Side-chain changes in a nanobody designed against a Paralysiella testudinis protein

The starting design was a 119-residue nanobody (VHH), modelled against a site made mostly of strands on the transferrin-binding protein-like solute binding protein of Paralysiella testudinis. All structures were predicted, and every effect on binding was computed from them rather than measured. Residues are numbered sequentially along each chain, not by an antibody scheme.

Target sequence: MSYARYGVVKVDGNPIVFAQGNLSTDTPTTGKATYEGLSVHVAGSAAPITGDSRFDVDFGAKKLIGVVGVAGGGIELSADITGNTFSGTHQISGVQTQGAFYGPQAAELSGTYSNKAANYNGAFGAVKQP

Starting nanobody sequence: QVQLQESGGGLVQAGGSLRLSCAASGTTGDVIYDGWYRQAPGKQREWVAGIFGGGIIYYADFVKGRFTISRDNAKNTVFLQMNSLKPEDTAVYYCNRQTSDNFGKFDPWGKGTQVTVSS

Backbone model:
Amino acid sequence: MSYARYGVVKVDGNPIVFAQGNLSTDTPTTGKATYEGLSVHVAGSAAPITGDSRFDVDFGAKKLIGVVGVAGGGIELSADITGNTFSGTHQISGVQTQGAFYGPQAAELSGTYSNKAANYNGAFGAVKQP
Amino acid sequence: QVQLQESGGGLVQAGGSLRLSCAASGTTGDVIYDGWYRQAPGKQREWVAGIFGGGIIYYADFVKGRFTISRDNAKNTVFLQMNSLKPEDTAVYYCNRQTSDNFGKFDPWGKGTQVTVSS
């Protein structure tokens, strides 16, 4: 990825997930795009694990749905888009997602997710596909 | 508006198999994502598996290789093959289709199909 960074760091022995970078200033307001990339998942105090990620985005409807891969499974994410950011609580699982679009024309997306009841969180980063 | 009709549930002994079907009539726009969900009595509905329009597939962790999602685009039908069933798989199973026309809207749900796994 060229515009965003994501990952996990330890702060006083505790894993903290993050996403950051050069925010998109020209995020599309119409059209659809597919993003593919990677993720990192942290369940409780376990060692972080990496996976893939995929997001389908509808800029006109201001919605996205995605899945982050976790050890042969996955976690479904959904969010609403506001400007160059997105956030949402998945209607089924209660997983909270937040993030942003990065680079020109939302070239990349990155964010974090959490589910306090199930004691996990993670971060993801993905690149717009042709 | 997409109309969802789940079928193929039933009573089965532990270790058995069932094949669920989801007829997604009235689909308009491009299919983005199809998902299977389940809800046991007294519990919240939970995601089971999903298949994207391009064919990429994901499963919830509890599936552990026992279920397989697939789709027949010609028939507008989504399947969930469930093997090695356990009593904890007992639930009403629902499908949901995300298209370019309803993207991000999960309501309304179908009636679901009951799966009961006896020990």

The nanobody engaged the target with all three CDRs and part of its framework. Binder Tyr33, Tyr37 and Trp47 each hydrogen-bonded to target Glu76, while binder Tyr37, Arg45 and Trp109 gathered around target Ile92. In CDR2, binder Phe52, Ile56 and Tyr58 together covered target Asp52, Arg54, Asp56, Gly66, Val67 and Gly69, and the backbone of binder Tyr59 bonded to that of target Gly74. In CDR3, binder Phe103 lay against target Asp58, Lys63, Leu64 and Ile65, and binder Phe106 and Asp107 met target Gln91. Each design was made from the best one so far, called the baseline, and compared with it.

1. With p.Tyr58Phe + p.Phe106Leu, the modelled interface improved greatly. In CDR2, binder residue 58 gave up its hydroxyl and its hydrogen bond to target Asp52, but the ring stayed against target Asp52, Val67 and Gly69 and now also met Arg54. In CDR3, binder Leu106 kept the contact with target Gln91 and added Ile92, a natural partner for an aliphatic side chain. Binder Gln98 also came to rest on target Ile65. Better nonpolar packing may have outweighed the lost bond, although neither change could be credited separately. Both were carried forward as the new baseline.

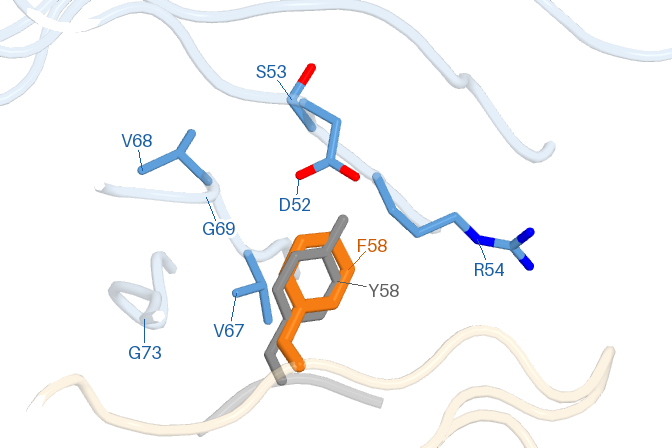
Close-up of p.Tyr58Phe, with the old side chain in gray, the new one in orange and target residues, including Asp52, Arg54, Val67 and Gly69, in blue. Here and below, any dashes link polar atoms that lie close in one sampled model; some don't hold up in repeat predictions, and the text doesn't count them.

2. The change p.Gly104Asp caused a large deterioration of the modelled interface. This CDR3 glycine had only grazed target Lys63 and Ile65, and with aspartate in its place the nanobody could not be positioned reliably. A nearby lysine might seem to invite an acid, but glycine needs little room and permits unusual backbone angles, and the loop may have depended on either property. The baseline was kept.

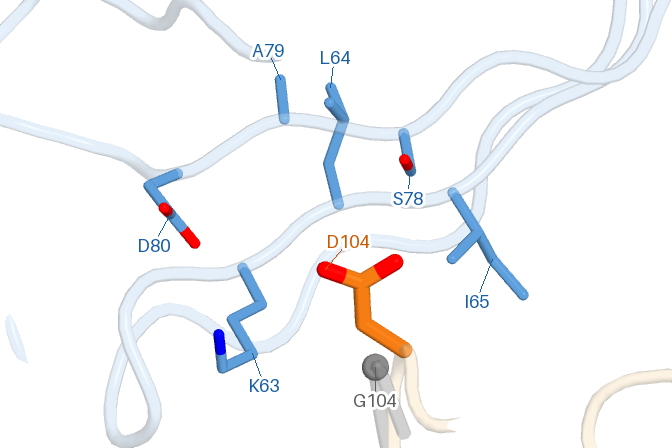
Close-up of p.Gly104Asp with target Lys63, Ile65, Ser78 and Asp80.

3. After p.Phe52Asp, the modelled interface was much poorer. The CDR2 ring had covered target Arg54, Asp56, Gly66 and Val67. The aspartate formed a salt bridge with target Arg54 but also sat close to the like charge of target Asp56. Binder Phe58 lost its packing on target Asp52 and Gly69, while binder Ile32 gained a contact with target Lys32. One ion pair was apparently a poor exchange for a broad aromatic surface, and the change was dropped.

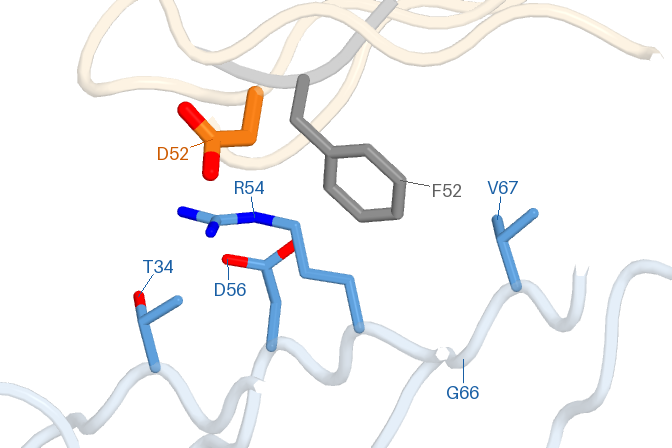
Close-up of p.Phe52Asp with target Arg54, Asp56, Gly66 and Val67.

4. Introducing p.Phe58Leu made the modelled interface deteriorate sharply. Binder Phe58 had spanned target Asp52, Arg54, Val67 and Gly69, whereas the leucine design yielded no dependable binding arrangement. Both tyrosine and phenylalanine had supported a complex, which suggested a need for a flat ring, well suited to lying over the exposed backbone at a glycine. Phenylalanine was retained.

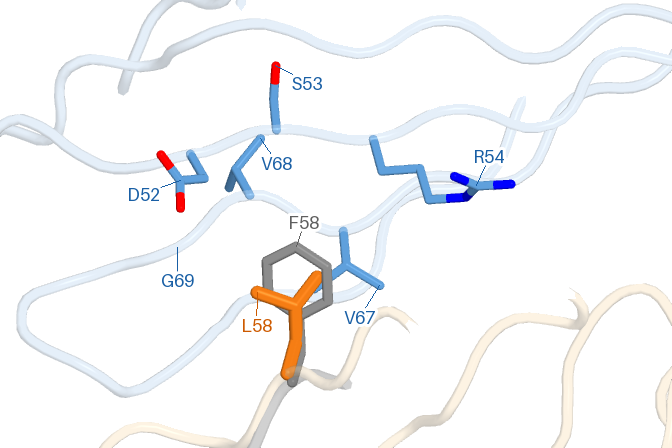
Close-up of p.Phe58Leu with target Asp52, Arg54, Val67 and Gly69.

5. The pair p.Tyr59Pro + p.Gly104Asp left the modelled interface far worse and was discarded. Binder Tyr59 had made the main-chain hydrogen bond to target Gly74, and binder Gly104 had lain at the margin of target Lys63 and Ile65. The resulting complex was too uncertain for contacts to be assigned. Because the aspartate alone had done comparable harm in design 2, the effect of the proline could not be read here.

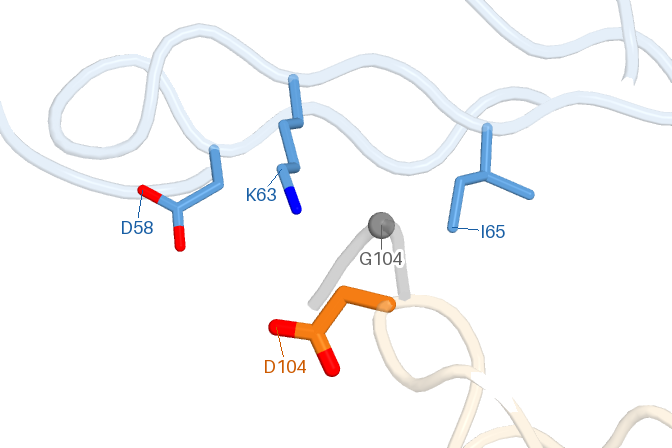
Close-up of p.Gly104Asp with target Asp58, Lys63 and Ile65.

6. With p.Phe52Met, the modelled interface deteriorated severely. No trustworthy placement replaced the one in which binder Phe52 rested on target Arg54, Asp56, Gly66 and Val67. Methionine is hydrophobic and of similar size, but it is flexible and has no flat face. Taken with design 3, this suggested that the shape of the ring mattered as well as its nonpolar character. The baseline stood.

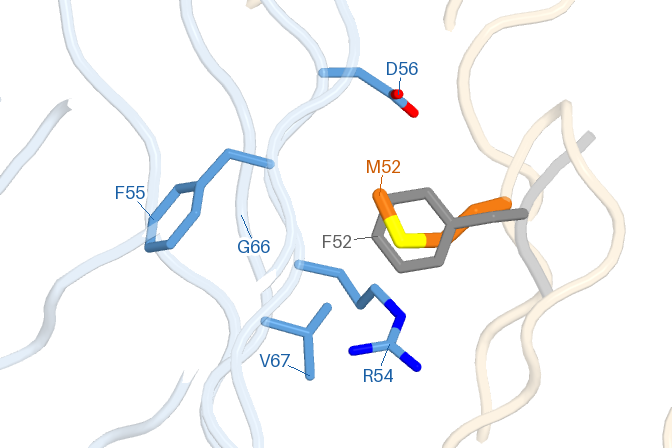
Close-up of p.Phe52Met with target Arg54, Asp56, Gly66 and Val67.

7. Combining p.Tyr59Pro + p.Asp107Ala produced a large decline in the modelled interface. Two hydrogen bonds disappeared, one from the backbone of binder residue 59 to target Gly74 and one from binder residue 107, in CDR3, to target Gln91. Neither new residue touched the target consistently. The design did not reveal which loss mattered more, and neither change was kept.

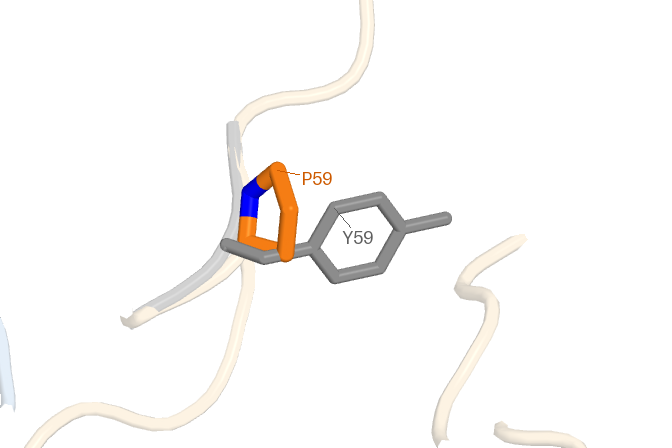
Close-up of p.Tyr59Pro, with the earlier binder overlaid on the new pose and no target residue near enough to be drawn.

8. On its own, p.Tyr59Pro worsened the modelled interface substantially. The backbone bond to target Gly74 gave way to a faint contact with target Gly73 and Gly74, and binder Gln98 no longer packed on target Ile65. Proline lacks an amide hydrogen and restricts the main chain, so it probably could not sustain this backbone pairing. That would also have been enough to account for design 7. Tyrosine stayed in the baseline.

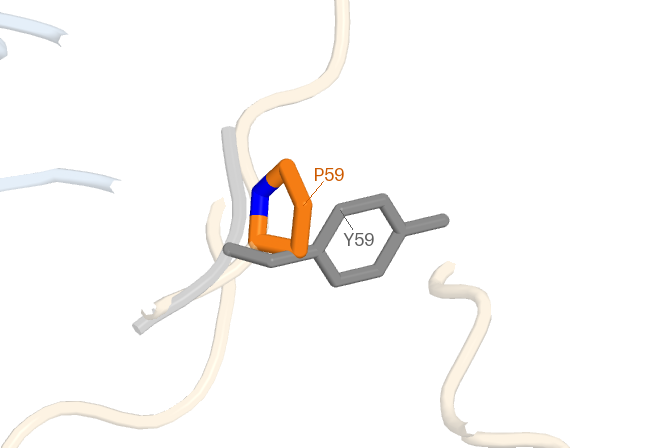
Close-up of p.Tyr59Pro, with no target residue close enough to be shown.

9. For p.Thr28Ile + p.Gly104Asp, the modelled interface again deteriorated heavily. Binder Thr28, in CDR1, had made no lasting contact with the target, while binder Gly104 had brushed target Lys63 and Ile65. As in the other designs carrying this aspartate, the position of the nanobody was unresolved. The isoleucine offered no rescue, its own effect remained unknown, and both changes were set aside.

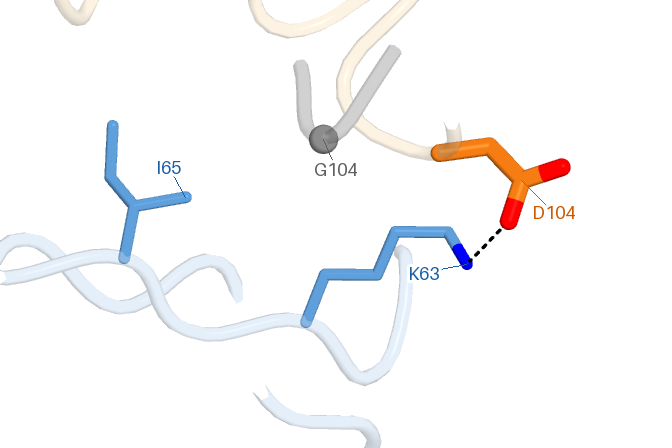
Close-up of p.Gly104Asp with target Lys63 and Ile65.

10. The change p.Asp107Gly improved the modelled interface. Binder Asp107 had hydrogen-bonded to target Gln91, whereas the glycine made no regular contact, so the contacts at this position did not explain the gain. In the new complex, neighboring binder Leu106 formed a backbone hydrogen bond to target Gln91. Added flexibility or the removal of a charge may have let CDR3 settle more favorably. The change was carried forward, and this design became the baseline.

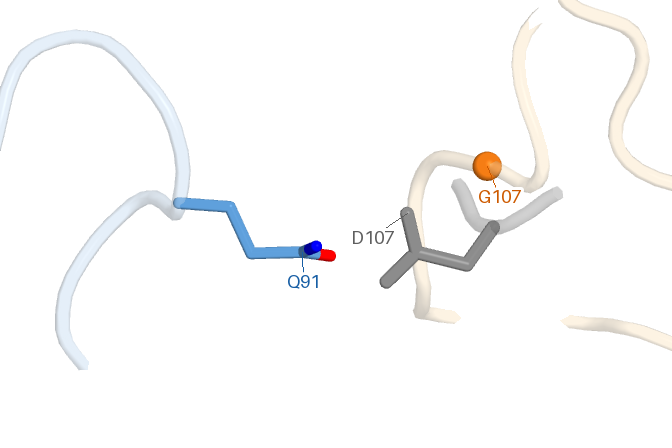
Close-up of p.Asp107Gly with target Gln91.

11. With p.Lys105Thr + p.Leu106Ala, the modelled interface fell far below the new baseline, and no reliable complex emerged. In CDR3, binder Lys105 had only skimmed target Lys63 and Gln91, but binder Leu106 had packed against target Gln91 and Ile92 in addition to making its backbone bond. Alanine is probably too short to supply that packing, although the threonine could also have contributed. Neither was adopted.

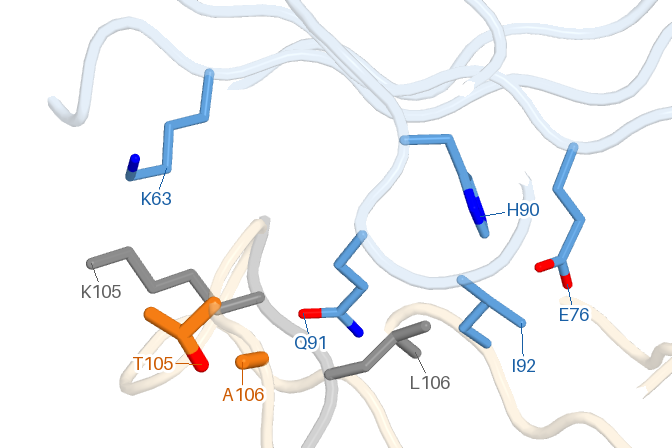
Close-up of p.Lys105Thr + p.Leu106Ala with target Lys63, Glu76, Gln91 and Ile92.

12. The changes p.Ile56Phe + p.Gly104Phe brought a large deterioration of the modelled interface. Binder Ile56, in CDR2, had rested on target Glu36 and Arg54, and binder Gly104 had lightly touched target Lys63, Ile65 and Gln91. With two added rings, the nanobody had no well-defined position. This was consistent with a need for glycine at 104, but the two effects could not be separated. The baseline was unchanged.

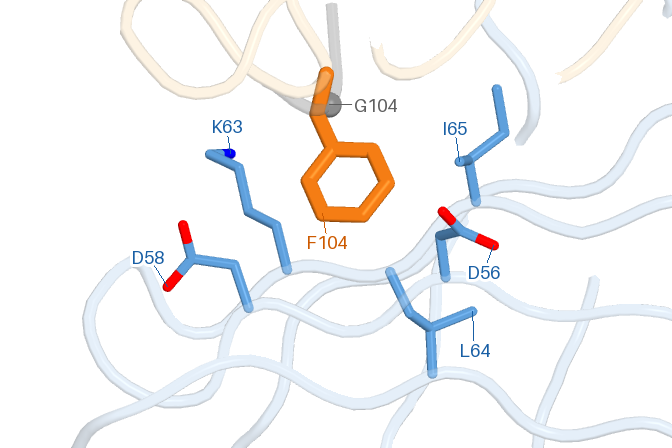
Close-up of p.Gly104Phe with target Asp56, Asp58, Lys63 and Ile65.

13. Following p.Ile32Trp + p.Lys105Ser, the modelled interface deteriorated markedly. In CDR1, binder Ile32 had packed on target Asp56, and the larger tryptophan extended this to target Lys32 and Val57. Binder Ser105 kept a marginal contact with target Gln91 but, unlike the lysine, did not reach target Lys63. These contacts gave no clear reason for the decline, which could have come from either change. Both were rejected.

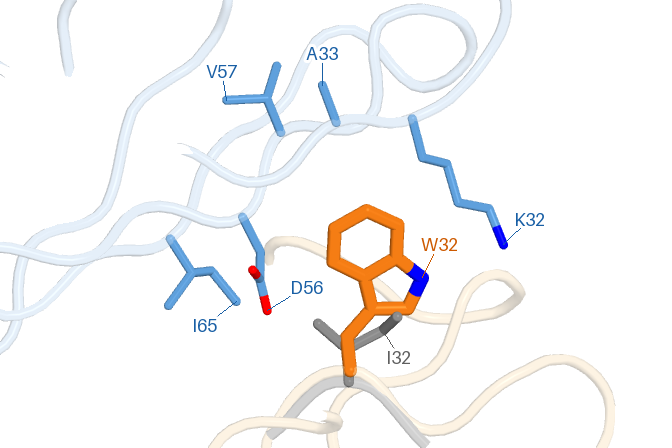
Close-up of p.Ile32Trp with target Lys32, Asp56 and Val57.

14. With p.Ser100Val, the modelled interface was considerably worse. This CDR3 residue lay against target Lys32 both before and after the change, so the contacts left the result unexplained. A branched, nonpolar side chain may have suited the loop, or the charged neighbor, less well than a small hydroxyl. Serine was kept.

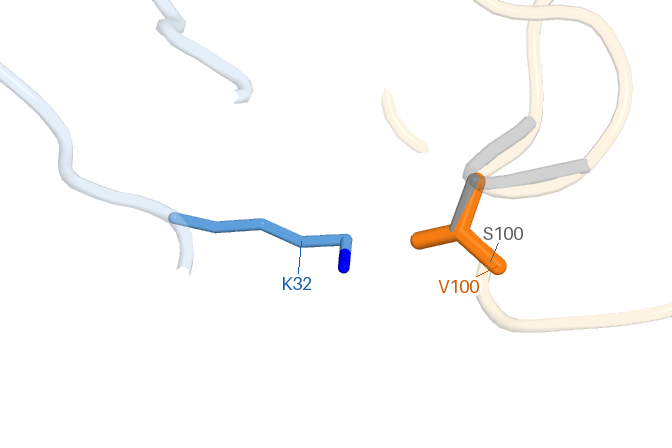
Close-up of p.Ser100Val with target Lys32.

15. Repeated on the baseline containing binder Gly107, p.Phe58Leu caused a steep deterioration of the modelled interface. The ring had covered target Asp52, Ser53, Arg54, Val67 and Gly69, and leucine once more left the placement in doubt. Agreement across two backgrounds strengthened the inference that this patch needed an aromatic residue. The change was not retained.

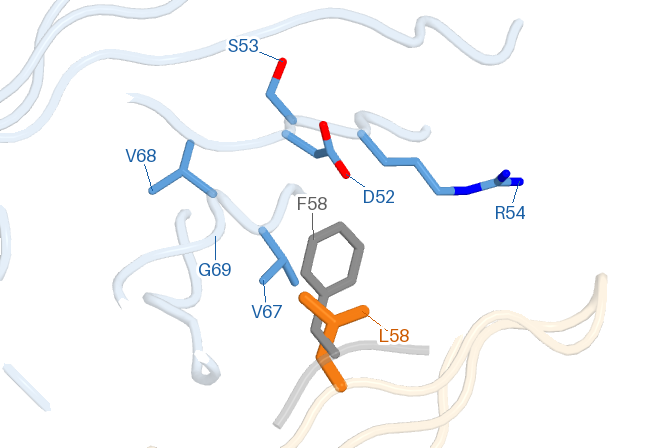
Close-up of p.Phe58Leu with target Asp52, Ser53, Arg54, Val67 and Gly69.

16. Under p.Phe103Trp + p.Lys105Gln, the modelled interface deteriorated greatly. Binder Phe103 had fitted among target Asp56, Asp58, Lys63 and Ile65, while binder Lys105 had been peripheral. No credible arrangement was found for the new design. The indole may have been too bulky for that site, but every design replacing binder Lys105 had fared badly, always alongside another change, so the lysine might also have mattered. The baseline was maintained.

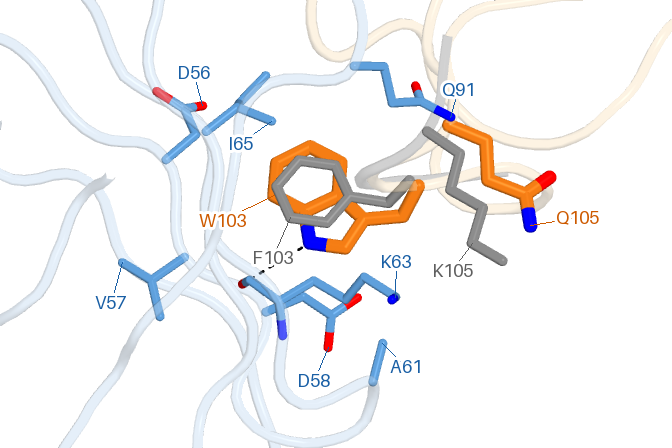
Close-up of p.Phe103Trp + p.Lys105Gln with target Asp56, Asp58, Lys63, Ile65 and Gln91.

17. The change p.Gly104Asn led to a much poorer modelled interface. Where glycine had made only glancing contacts, asparagine packed on target Lys63 and Ser78 and hydrogen-bonded to target Asp80 and the backbone of target Ala79. Binder Phe52 gained a contact with target Ile65, but binder Phe58 lost its contact with target Gly69. The new bonds thus gave no net benefit. As with aspartate and phenylalanine, a side chain here may have disturbed the loop or the seating of the nanobody, and glycine was retained.

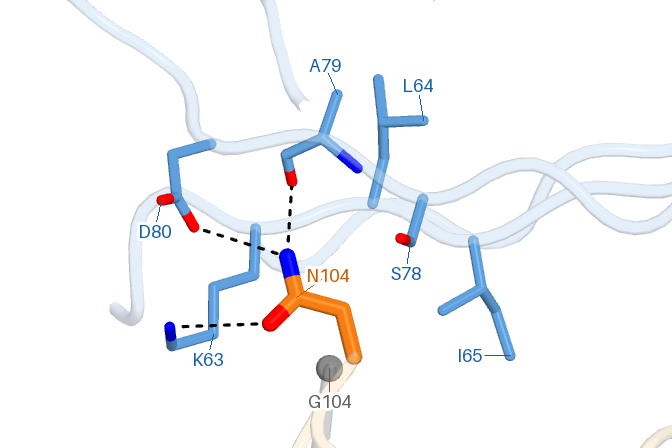
Close-up of p.Gly104Asn with target Lys63, Ser78, Ala79 and Asp80.

The best design overall was design 10, which carried p.Tyr58Phe + p.Phe106Leu + p.Asp107Gly. Its interface was predicted with confidence and was greatly improved over that of the starting design.

Final nanobody sequence: QVQLQESGGGLVQAGGSLRLSCAASGTTGDVIYDGWYRQAPGKQREWVAGIFGGGIIFYADFVKGRFTISRDNAKNTVFLQMNSLKPEDTAVYYCNRQTSDNFGKLGPWGKGTQVTVSS

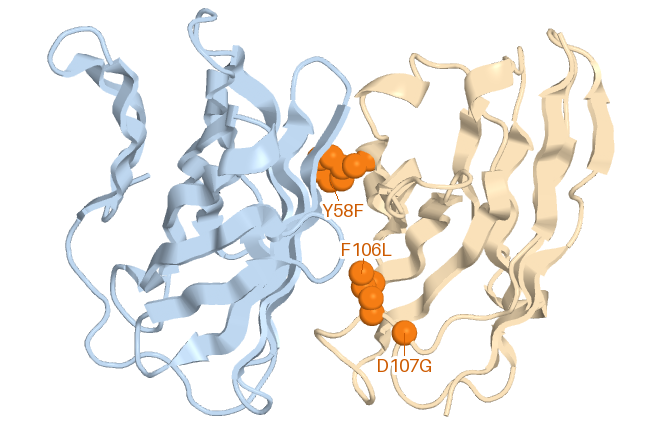
The whole final complex, with the target in pale blue, the binder in pale orange and the side chains that differ from the start as orange spheres.

Taken together, the predictions favored a binder that laid flat aromatic rings across the target's strands. Phenylalanine was preferred at binder position 52, over target Arg54, Asp56, Gly66 and Val67, and the best design had another at position 58, over target Asp52, Arg54, Val67 and Gly69. They also favored a residue at binder position 59 able to pair its backbone with target Gly74. Binder Tyr33, Tyr37 and Trp47 supplied hydrogen bonds to target Glu76, and binder Tyr37, Arg45 and Trp109 packed on target Ile92, although none of these was varied.

In CDR3, the predictions favored a small polar serine at binder position 100 and glycine at 104 and 107. Binder Phe103 against target Lys63 and Ile65, Lys105 at the edge, and Leu106 against target Gln91 and Ile92 belonged to the best combination, but were tested only in paired changes. The predictions argued against nonaromatic replacements at binder positions 52 and 58, proline at 59, valine at 100 and a side chain at 104. An extra salt bridge or hydrogen bond was not favored when it came at the expense of the aromatic packing.